The target was a GNAT family acetyltransferase from a Sordariomycetes fungus, possibly one domain of a longer protein. Its site combined helical surfaces with neighbouring loops and the edge of a sheet. The binder was an antibody Fv.

Target sequence: MTAISSHSNVPRLSFPRQSAPRFTARAARSLPTVAIVTTAAAFAEIAKNSSAMDPPFEVDGLTLSRANAEDVPAIKAIVTKAYTKYIDRIGKPPAPMTADYHVLITSHDVFVLKLPSTGDIVGSVVLKDDPGTNSVKINNLVVDTTVQGRGFGGFLMRYAEAFAKSRDRPALTLFTNAMMYENLTLYPKMGFMETERKSEDGYERVYFRKELS

Starting binder: VH: DVQLQESGPSLVKPSQTLSLTCSVTGDSIVDSIWSWIRKFPGNRLEYMGYVLDDEIKGYNPSLKSRISITRDTSKNQYYLDLNSVTTEDTATYYCANELPFYWGQGTLVTVSA VL: DIVLTQSPATLSVTPGNSVSLSCRASQSVYNLLHWYQQKSHESPRLLIKYANTLESGIPSRFRGRGRGTRFRLSINSVETEDFGMYFCQQSKSGLHTFGGGTKLEIK

This is the structural model for those sequences.
């Protein structure tokens, strides 16, 4: 099948480091009087005010926005930095490095994570509602390697979960290249279960599913 | 250069809670996998569990009702609480990073009356 | 649980000779298998990650190989500092498991 779905993966073994403010920072102040909330609880509270979990919104000193065409160069730069190390291991560019992000913005739900102090894009997630598997597919989740250790990957992952719940999907799905060994260890710890392995488009892929509760 | 250091009691009585602290220097604990591993007399290693963030944790099923792993990012520390200990919990306890690629020095905890 | 079975339990060797240690998994762990050394009174030390990747700072006389369910750690020309315990560990499951260990001792 010639589906346009780009297959993409989180390129790092662990999420980047936490941003300086904990989740209890200024973003938490826009929520009910509970002074300290988790990122997941914050997204659930915001979802009460938006049936589709549509940004823009601000949580824990970070801004999440739907990507537009002007964001594509920054997204591609982050993808290049995150995936270049896999070229030799795979023997060709990983699929995210060759994806057409102008097409993805219109065919998928693409979001960018920004630092409010600079407006810099520090991460991106590409989501697709997938009725055929009764899930939301994470096509790609990437964080700028220069700002690691600030919790941005975890932020985007929790958003993906809240996004799926807002669409009444009981699961997240994704696949990763079999040569991205770090991901094969990480995803089970995040609650993903391997469902399938197959050769597609010249790549060896490992499929995962996480049931949401 | 990341360094991990366990601290806590070396002797705990049966039925009490074993509480250990791992202090991490040289890196932030925010975006890595932090685990507790123990080595029993006789050299058997057991992966006890991990924390990735406050919402993403996993515990060995043999310990699930007794174990809690938590963290405090403001102190750059993470913790082990093991409830209702018995002499079978006598072991050297290690904190560790990632898979685990970095280990603390370990602390021997003896459970005896 | 994924059971890792290491053999032999004890391996006696004269320094300068080469040895090979075995780790067998009860189901495929692909290449998600790692090797550690633990000397007396020390914490475990990573030697080999992902079946065959030598950790930085580990001497090249250590070599890992294998995939799936059968793995080996080789030490070419054993040195006196190599004696101690060796463990394999799988990271395919979210809750990892370790082998029972192989004691490498002087013959």
């Amino acid at each position: 099948m010639t589906a346009i779905s780009s297959h993409s993966n989180v390129p790092r073994l662990s999420f980047p480091r936490q941003s300086a403010p904990r989740f209890t920072a200024r973003a938490a102040r826009s929520l009910p009087t509970v002074a300290i909330v988790t990122t997941a609880a914050a997204f659930a509270e915001i979802a009460k005010n938006s049936s589709a979990m549509d940004p823009p919104f601000e949580v824990d000193g970070l801004t999440l926005s739907r990507a537009n065409a002007e964001d594509v160069p920054a997204i591609k730069a982050i993808v290049t930095k995150a995936y270049t190390k896999y070229i030799d291991r795979i023997g060709k560019p990983p699929a995210p490095m060759t994806a057409d992000y102008h097409v993805l913005i219109t065919s998928h739900d693409v979001f960018v994570l920004k630092l409010p102090s600079t407006g810099d894009i520090v991460g991106s997630v590409v989501l697709k509602d997938d009725p055929g598997t009764n899930s939301v597919k994470i096509n790609n989740l990437v964080v700028d390697t220069t700002v690691q250790g600030r919790g941005f990957g975890g932020f985007l992952m929790r958003y993906a979960e809240a996004f799926a719940k807002s669409r009444d999907r009981p699961a997240l799905t994704l696949f990763t290249n079999a040569m991205m060994y770090e991901n094969l260890t990480l995803y089970p710890k995040m609650g993903f279960m391997e469902t399938e392995r197959k050769s597609e488009d010249g790549y060896e892929r490992v499929y995962f599913r996480k049931e949401l509760s | 250069d990341v360094q991990l250091q366990e601290s806590g009691p070396s002797l705990v009585k049966p039925s009490q809670t074993l509480s250990l602290t791992c202090s991490v220097t040289g890196d932030s604990i925010v975006d890595s996998i932090w685990s507790w591993i123990r080595k029993f007399p006789g050299n058997r290693l057991e992966y006890m569990g991990y924390v990735l963030d406050d919402e993403i944790k996993g515990y060995n099923p043999s310990l699930k009702s007794r174990i809690s792993i938590t963290r405090d990012t403001s102190k750059n520390q993470y913790y082990l609480d093991l409830n209702s200990v018995t002499t079978e919990d006598t072991a050297t306890y290690y904190c560790a990073n990632e898979l685990p690629f970095y280990w603390g020095q370990g602390t021997l905890v003896t459970v005896s009356a | 649980d994924i059971v890792l079975t290491q053999s032999p339990a004890t391996l006696s060797v004269t320094p300068g000779n080469s040895v090979s240690l075995s780790c067998r998994a009860s189901q495929s762990v692909y290449n998600l298998l790692h090797w550690y050394q633990q000397k007396s009174h020390e914490s475990p030390r990573l030697l080999i990650k992902y079946a065959n990747t030598l950790e930085s700072g580990i001497p090249s006389r250590f070599r890992g190989r294998g995939r799936g369910t059968r793995f080996r750690l080789s030490i070419n020309s054993v040195e006196t500092e190599d004696f101690g315990m060796y463990f394999c560990q799988q990271s395919k499951s979210g809750l990892h498991t370790f082998g029972g260990g192989t004691k490498l001792e002087i013959k």

Every structure and outcome here was computed, and none was verified by experiment. The prefixes H: and L: mark the binder's heavy and light chains, and target residues have no prefix. Numbering runs sequentially along each chain, without an antibody numbering scheme.

In the starting model, CDR-H1 lay against the loop from Gly149 to Gly151, and CDR-H2 reached Arg158. Both chains met the helix running from Tyr181 past Lys189, while CDR-L1 extended to Glu194 and Arg197. Each trial mutated the baseline, meaning the best design so far, and was compared with it.

Trial 1 put isoleucine in place of H:Val30, serine in place of H:Asp53 and methionine in place of L:His96: probably a far worse binder. No reliable pose emerged. H:Val30 had rested on Gln18 and Arg150, H:Asp53 had formed a salt bridge with Arg158, and L:His96 had hydrogen-bonded to Lys189. Serine lacks the charge and methionine is a poor hydrogen-bond partner, so lost polar pairing was a plausible cause, though the mutations were not separated.

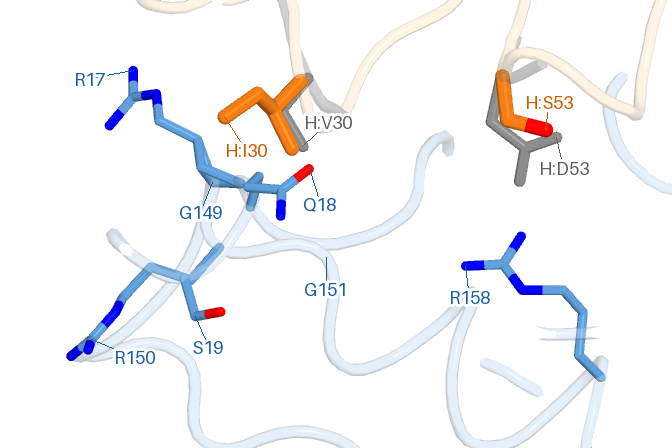
Isoleucine at H:30 and serine at H:53 are laid onto the earlier pose near Gln18, Arg150 and Arg158, with old side chains gray, new ones orange and target residues blue. Here and below, any dashes link polar atoms that lie close in one sampled model; some don't hold up in repeat predictions, and the text doesn't count them.

Carrying only isoleucine in place of H:Val30, the binder in trial 2 was predicted to bind like the baseline. The pose shifted, and this CDR-H1 residue traded Gln18 for Gly149 while staying on Arg150. The extra carbon was evidently tolerated, which pointed to the other two mutations in trial 1. The baseline stayed.

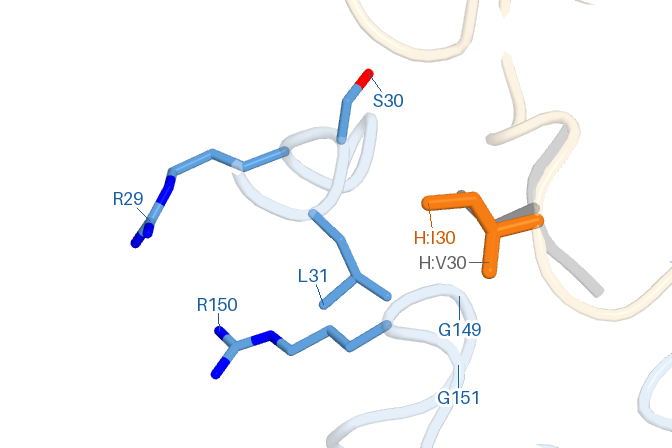
Isoleucine in place of H:Val30 appears near Gly149, Arg150 and Gly151, with the old binder laid onto the new pose.

Computationally, the binder of trial 3, with glutamate in place of H:Tyr50, bound far less favorably than the baseline. This CDR-H2 tyrosine had lain against Lys189 and hydrogen-bonded to its backbone; the variant could not be placed with confidence. An acid near a lysine may look attractive, but glutamate offers no ring to cover the lysine's hydrocarbon stem.

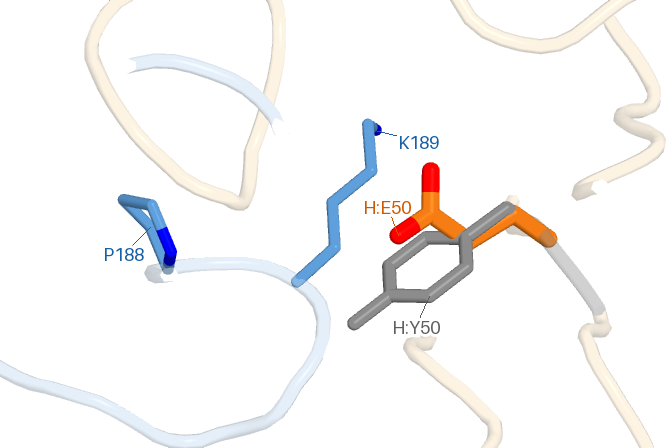
Glutamate in place of H:Tyr50 is laid onto the earlier pose beside Pro188 and Lys189.

The trial 4 variant, with tyrosine in place of H:Asp27 and valine in place of L:Leu32, was expected to bind far less tightly than the baseline. Its pose was uncertain. H:Asp27 had made no lasting contact, whereas L:Leu32 in CDR-L1 had nestled against Tyr181 and Leu184. The shorter valine may have left that hydrophobic patch poorly filled, although it was not tested alone.

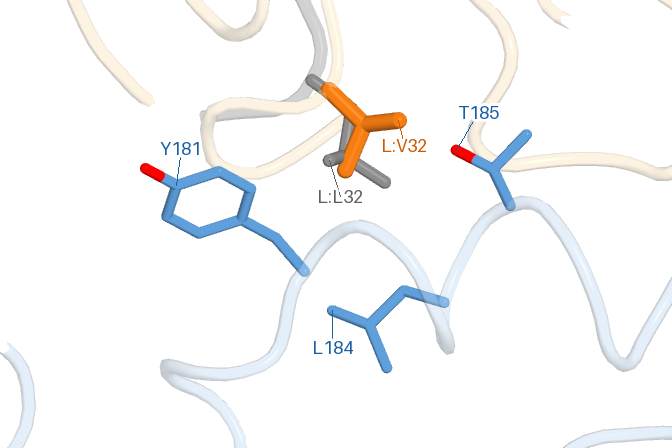
Valine in place of L:Leu32 is shown with Tyr181, Leu184 and Thr185.

With glutamate in place of H:Asp27 and glutamine in place of H:Ser32 in trial 5, the modelled association seemed to hold. Neither CDR-H1 position engaged the target steadily, before or after. A shift in pose brought H:Ile33 onto Leu186 and H:Leu99 onto Glu182, without a net advantage, and the mutations were not kept.

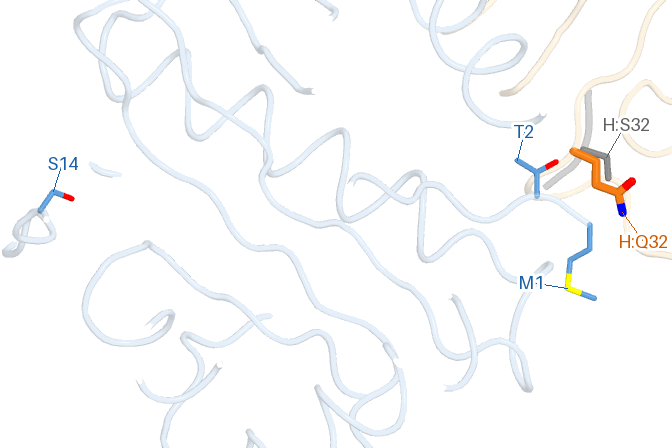
Glutamine in place of H:Ser32 is shown with Met1, Thr2 and Ser14.

In trial 6, the variant with histidine in place of H:Ser32 and valine in place of L:Tyr50 behaved as a compromised binder in the prediction. It adopted a different pose. H:His32 remained without a stable contact, and L:Val50 in CDR-L2 still touched Tyr181, as the tyrosine had. Valine's smaller surface may have been a poor substitute for an aromatic ring, but the pair left the cause open.

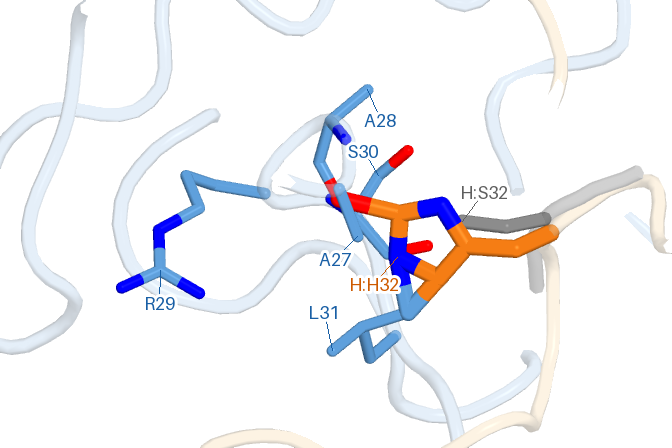
Histidine in place of H:Ser32 appears near Ala27 through Leu31, with the old binder laid onto the new pose.

Trial 7 put tryptophan in place of H:Tyr50, histidine in place of H:Leu99 and glycine in place of L:Tyr30: probably a far worse binder. No dependable pose was found. The original residues had held Lys189, packed against Thr185, and hydrogen-bonded to Glu194 and Arg197, respectively. Tryptophan is bulkier and lacks the hydroxyl, histidine is more polar, and glycine has no side chain. Any of these could have mattered.

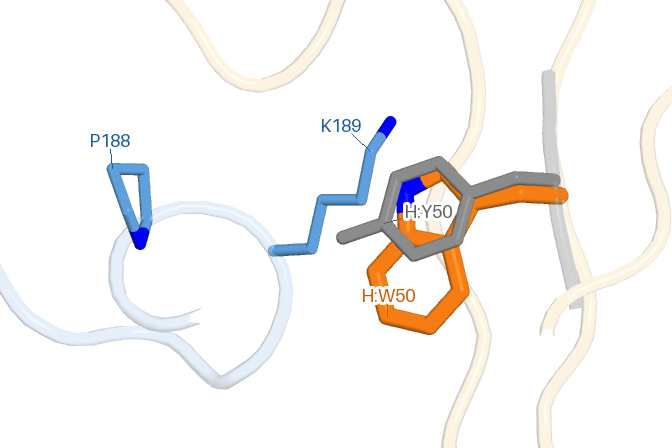
Tryptophan in place of H:Tyr50 is laid onto the earlier pose beside Pro188 and Lys189.

Carrying valine in place of H:Ile33, glutamate in place of H:Asp54 and aspartate in place of H:Glu98, the binder in trial 8 was predicted to bind better than the baseline. H:Val33 kept the packing on Lys189, H:Glu54 now grazed Val37, and H:Asp98, like its predecessor, had no steady partner. As the pose shifted, H:Glu55 lost Thr38 and H:Asp31 lost its hydrogen bond to Gly149. These contacts did not explain the gain. All three conservative mutations entered the new baseline.

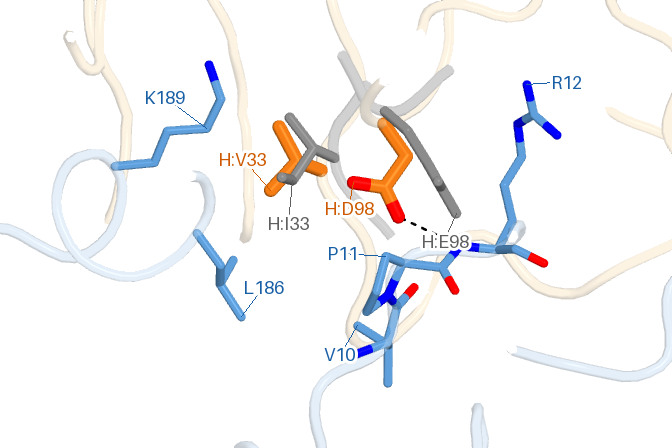
Aspartate at H:98 and valine at H:33 appear with Val10, Arg12, Leu186 and Lys189, with the old binder laid onto the new pose.

Computationally, the binder of trial 9, with lysine in place of L:Tyr50, bound far less favorably than the baseline. The lysine still met Tyr181, but in a different pose that left its positive charge near Arg89. Repulsion may have contributed. Together with trial 6, the result suggested that merely touching Tyr181 was insufficient and that the aromatic ring mattered.

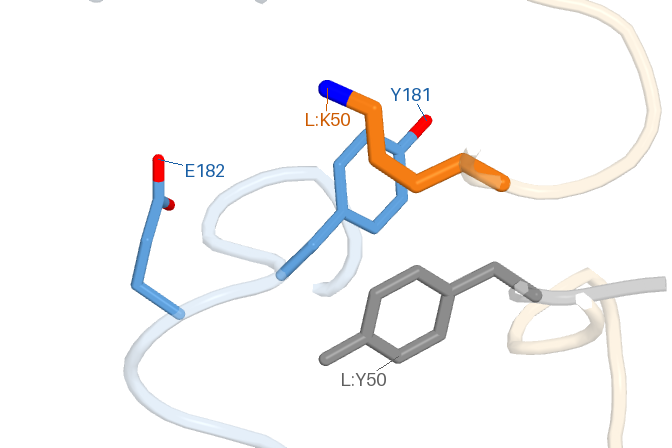
Lysine in place of L:Tyr50 is shown with Tyr181 and Glu182.

The trial 10 variant, with phenylalanine in place of H:Gly26 and tyrosine in place of H:Asp27, was expected to bind as well as the baseline. Neither ring found a lasting partner. The salt bridge that H:Asp27 made with Arg17 in this baseline disappeared, while the shifted pose restored the hydrogen bond from H:Asp31 to Gly149. The pair was not kept, but the tolerance of H:Tyr27 strengthened the case against L:Val32 in trial 4.

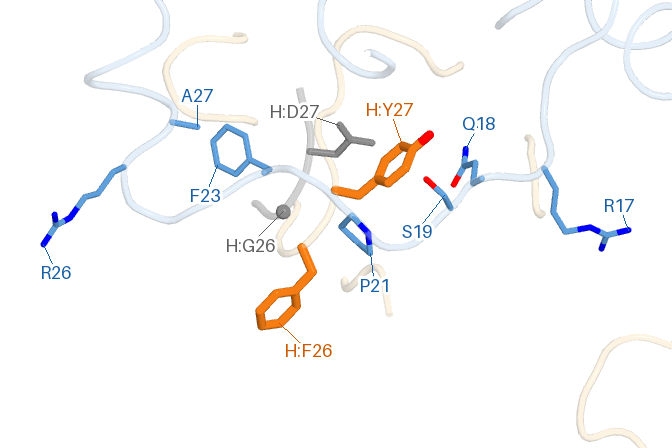
Phenylalanine at H:26 and tyrosine at H:27 are shown with Arg17, Gln18, Pro21 and Phe23.

With serine in place of H:Tyr50 in trial 11, the modelled association seemed to deteriorate sharply. No credible pose remained. Serine retains a hydroxyl, but presumably could neither reach the Lys189 backbone nor cover its side chain. All the replacements tried here were consistent with a need for tyrosine's particular shape and reach.

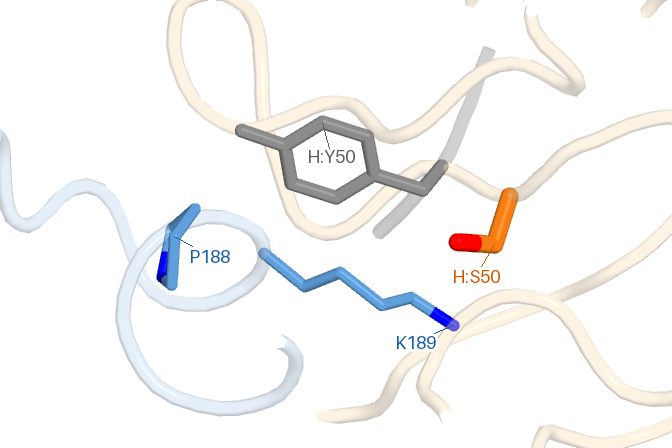
Serine in place of H:Tyr50 is shown with Pro188 and Lys189.

In trial 12, the variant with lysine in place of H:Ser32 behaved in the model as a binder equivalent to the baseline. Serine had brushed Val10; after a shift in pose, lysine brushed Pro16 and Gln18. One marginal contact with the target's N-terminal stretch apparently served as well as another, and serine stayed.

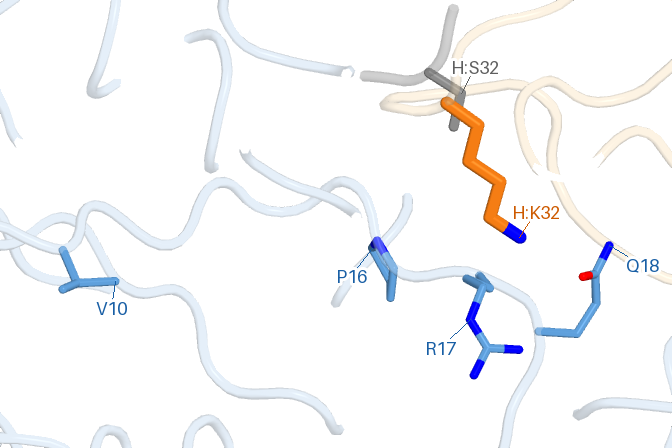
Lysine in place of H:Ser32 is shown with Val10, Pro16, Arg17 and Gln18.

Trial 13 put methionine in place of H:Ser32: probably a neutral change. Methionine settled against Ala25 instead of skimming Val10, and the shifted pose brought the framework residue L:Arg67 near the similarly charged Arg197. The baseline stayed. Polar, charged and hydrophobic residues had now been tolerated at H:32, suggesting that it contributed little.

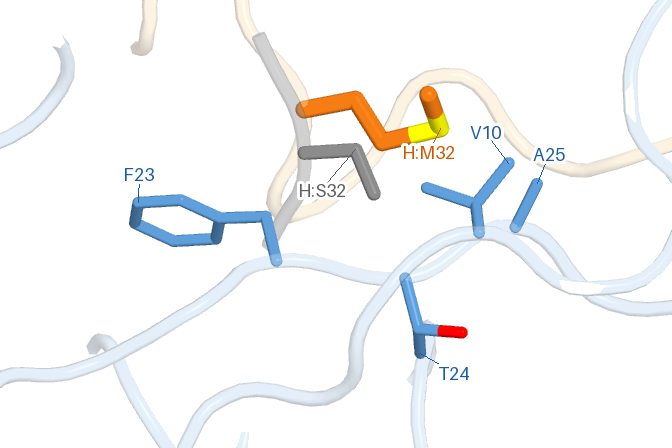
Methionine in place of H:Ser32 is shown with Val10, Phe23, Thr24 and Ala25.

Carrying phenylalanine in place of L:Leu32, the binder in trial 14 was predicted to bind far worse than the baseline. Leucine had packed on Leu184 in this baseline, and the ring reached Tyr181 as well. However, the pose moved, costing H:Tyr47 its hydrogen bond to Lys189 and H:Glu55 its packing on Arg158. Extra local contact seemed to come at the expense of the wider fit. With trial 4, this suggested a space sized for leucine.

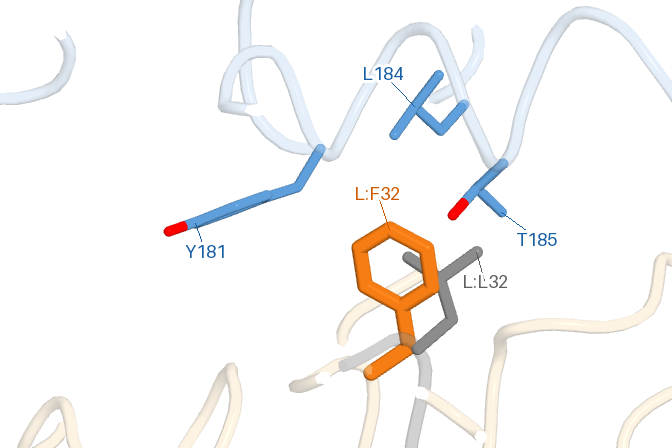
Phenylalanine in place of L:Leu32 is shown with Tyr181, Leu184 and Thr185.

Computationally, the binder of trial 15, with isoleucine in place of H:Val30 and aspartate in place of L:Tyr30, bound more favorably than the baseline. H:Ile30 stayed on Gly149 and Arg150 but gave up Ala35. L:Asp30 replaced tyrosine's hydrogen bond and packing on Arg197 with a salt bridge, although the shifted pose also put L:Arg67 and L:Lys92 near that arginine. An acid plausibly suited this cluster of positive charges. Isoleucine had been neutral on the earlier baseline, making aspartate the likelier contributor, though it was never tested alone. Both mutations were carried forward.

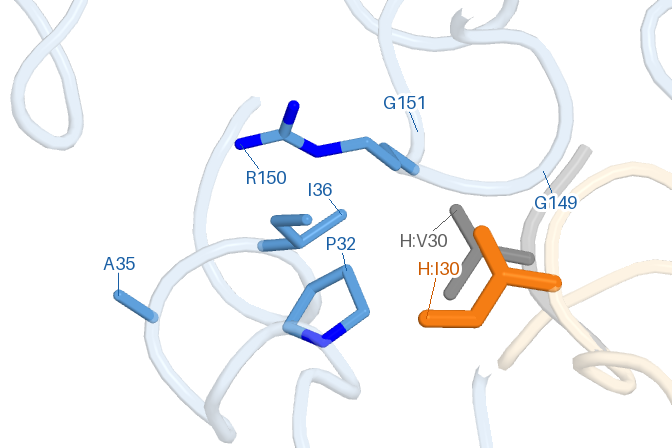
Isoleucine in place of H:Val30 is shown with Ala35, Gly149, Arg150 and Gly151.

The trial 16 variant, with tryptophan in place of H:Glu55 and lysine in place of H:Asp98, was expected to bind far less tightly than the baseline. It yielded no trustworthy pose. By this stage H:Glu55 formed a salt bridge with Arg158, and H:Asp98 in CDR-H3 formed one with Lys189. Removing one acid and reversing the other's charge probably undermined both pairings, though their shares were unknown.

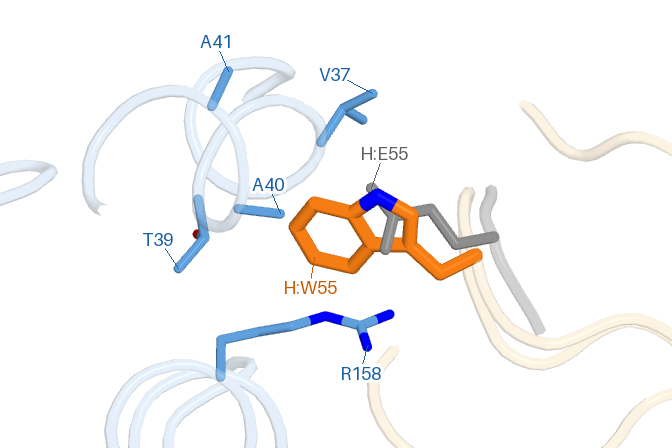
Tryptophan in place of H:Glu55 is laid onto the earlier pose near Val37, Thr39 and Arg158.

With lysine in place of H:Pro100 in trial 17, the modelled association seemed to improve. This CDR-H3 proline had made no steady contact, and lysine only grazed Phe15. In the shifted pose, however, H:Asp98 and L:His96 gained packing on Lys189. Removing proline's backbone constraint may have let the loop settle, making the benefit indirect. The mutation was kept.

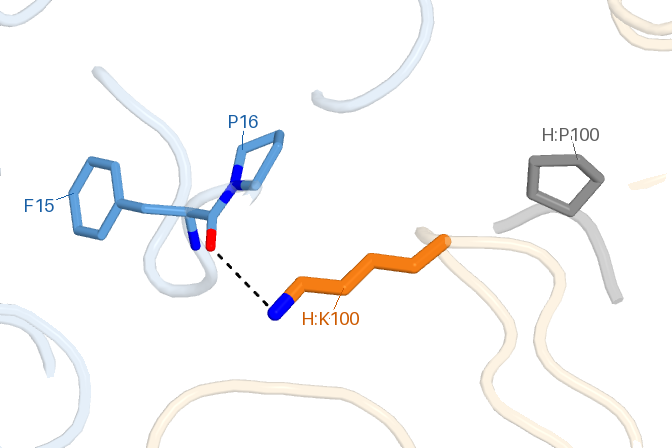
Lysine in place of H:Pro100 appears near Phe15 and Pro16, with the old binder laid onto the new pose.

That variant was the best design overall. It carried H:Ile30, H:Val33, H:Glu54, H:Asp98, H:Lys100 and L:Asp30, had a confidently modelled interface, and was predicted to bind far better than the start.

Final binder: VH: DVQLQESGPSLVKPSQTLSLTCSVTGDSIIDSVWSWIRKFPGNRLEYMGYVLDEEIKGYNPSLKSRISITRDTSKNQYYLDLNSVTTEDTATYYCANDLKFYWGQGTLVTVSA VL: DIVLTQSPATLSVTPGNSVSLSCRASQSVDNLLHWYQQKSHESPRLLIKYANTLESGIPSRFRGRGRGTRFRLSINSVETEDFGMYFCQQSKSGLHTFGGGTKLEIK

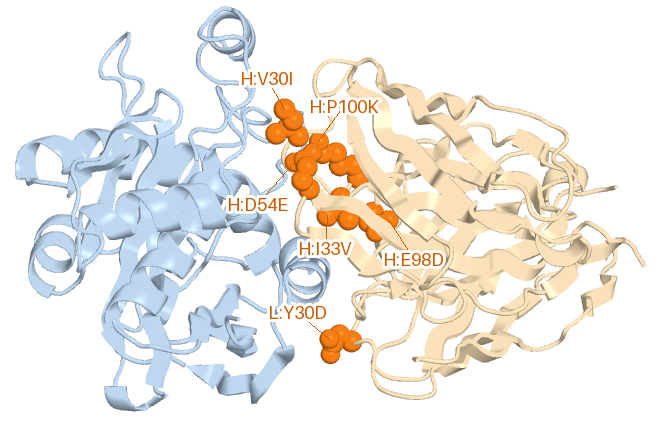
The whole final complex shows the target in pale blue and the binder in pale orange, with side chains that differ from the start as orange spheres.

The predictions favored a binder built around Lys189, with tyrosine at H:50, hydrogen-bond partners at H:47 and L:96, a small hydrophobic residue at H:33 and an acid at H:98. Along the same helix, they favored leucine at L:32 and tyrosine at L:50 against Leu184 and Tyr181. H:Leu99 and L:Ser91 met Thr185, though neither was varied alone. Acids at H:53 and H:55 paired with Arg158, and one at L:30 with Arg197, although that evidence came from combined mutations. Lysine was preferred to proline at H:100, while H:30 accepted valine or isoleucine.

Added bulk at H:26, H:27 and H:32 brought no predicted benefit. The changes to avoid were replacing either Tyr50, resizing L:Leu32, and stripping acids from positions facing the target's basic residues.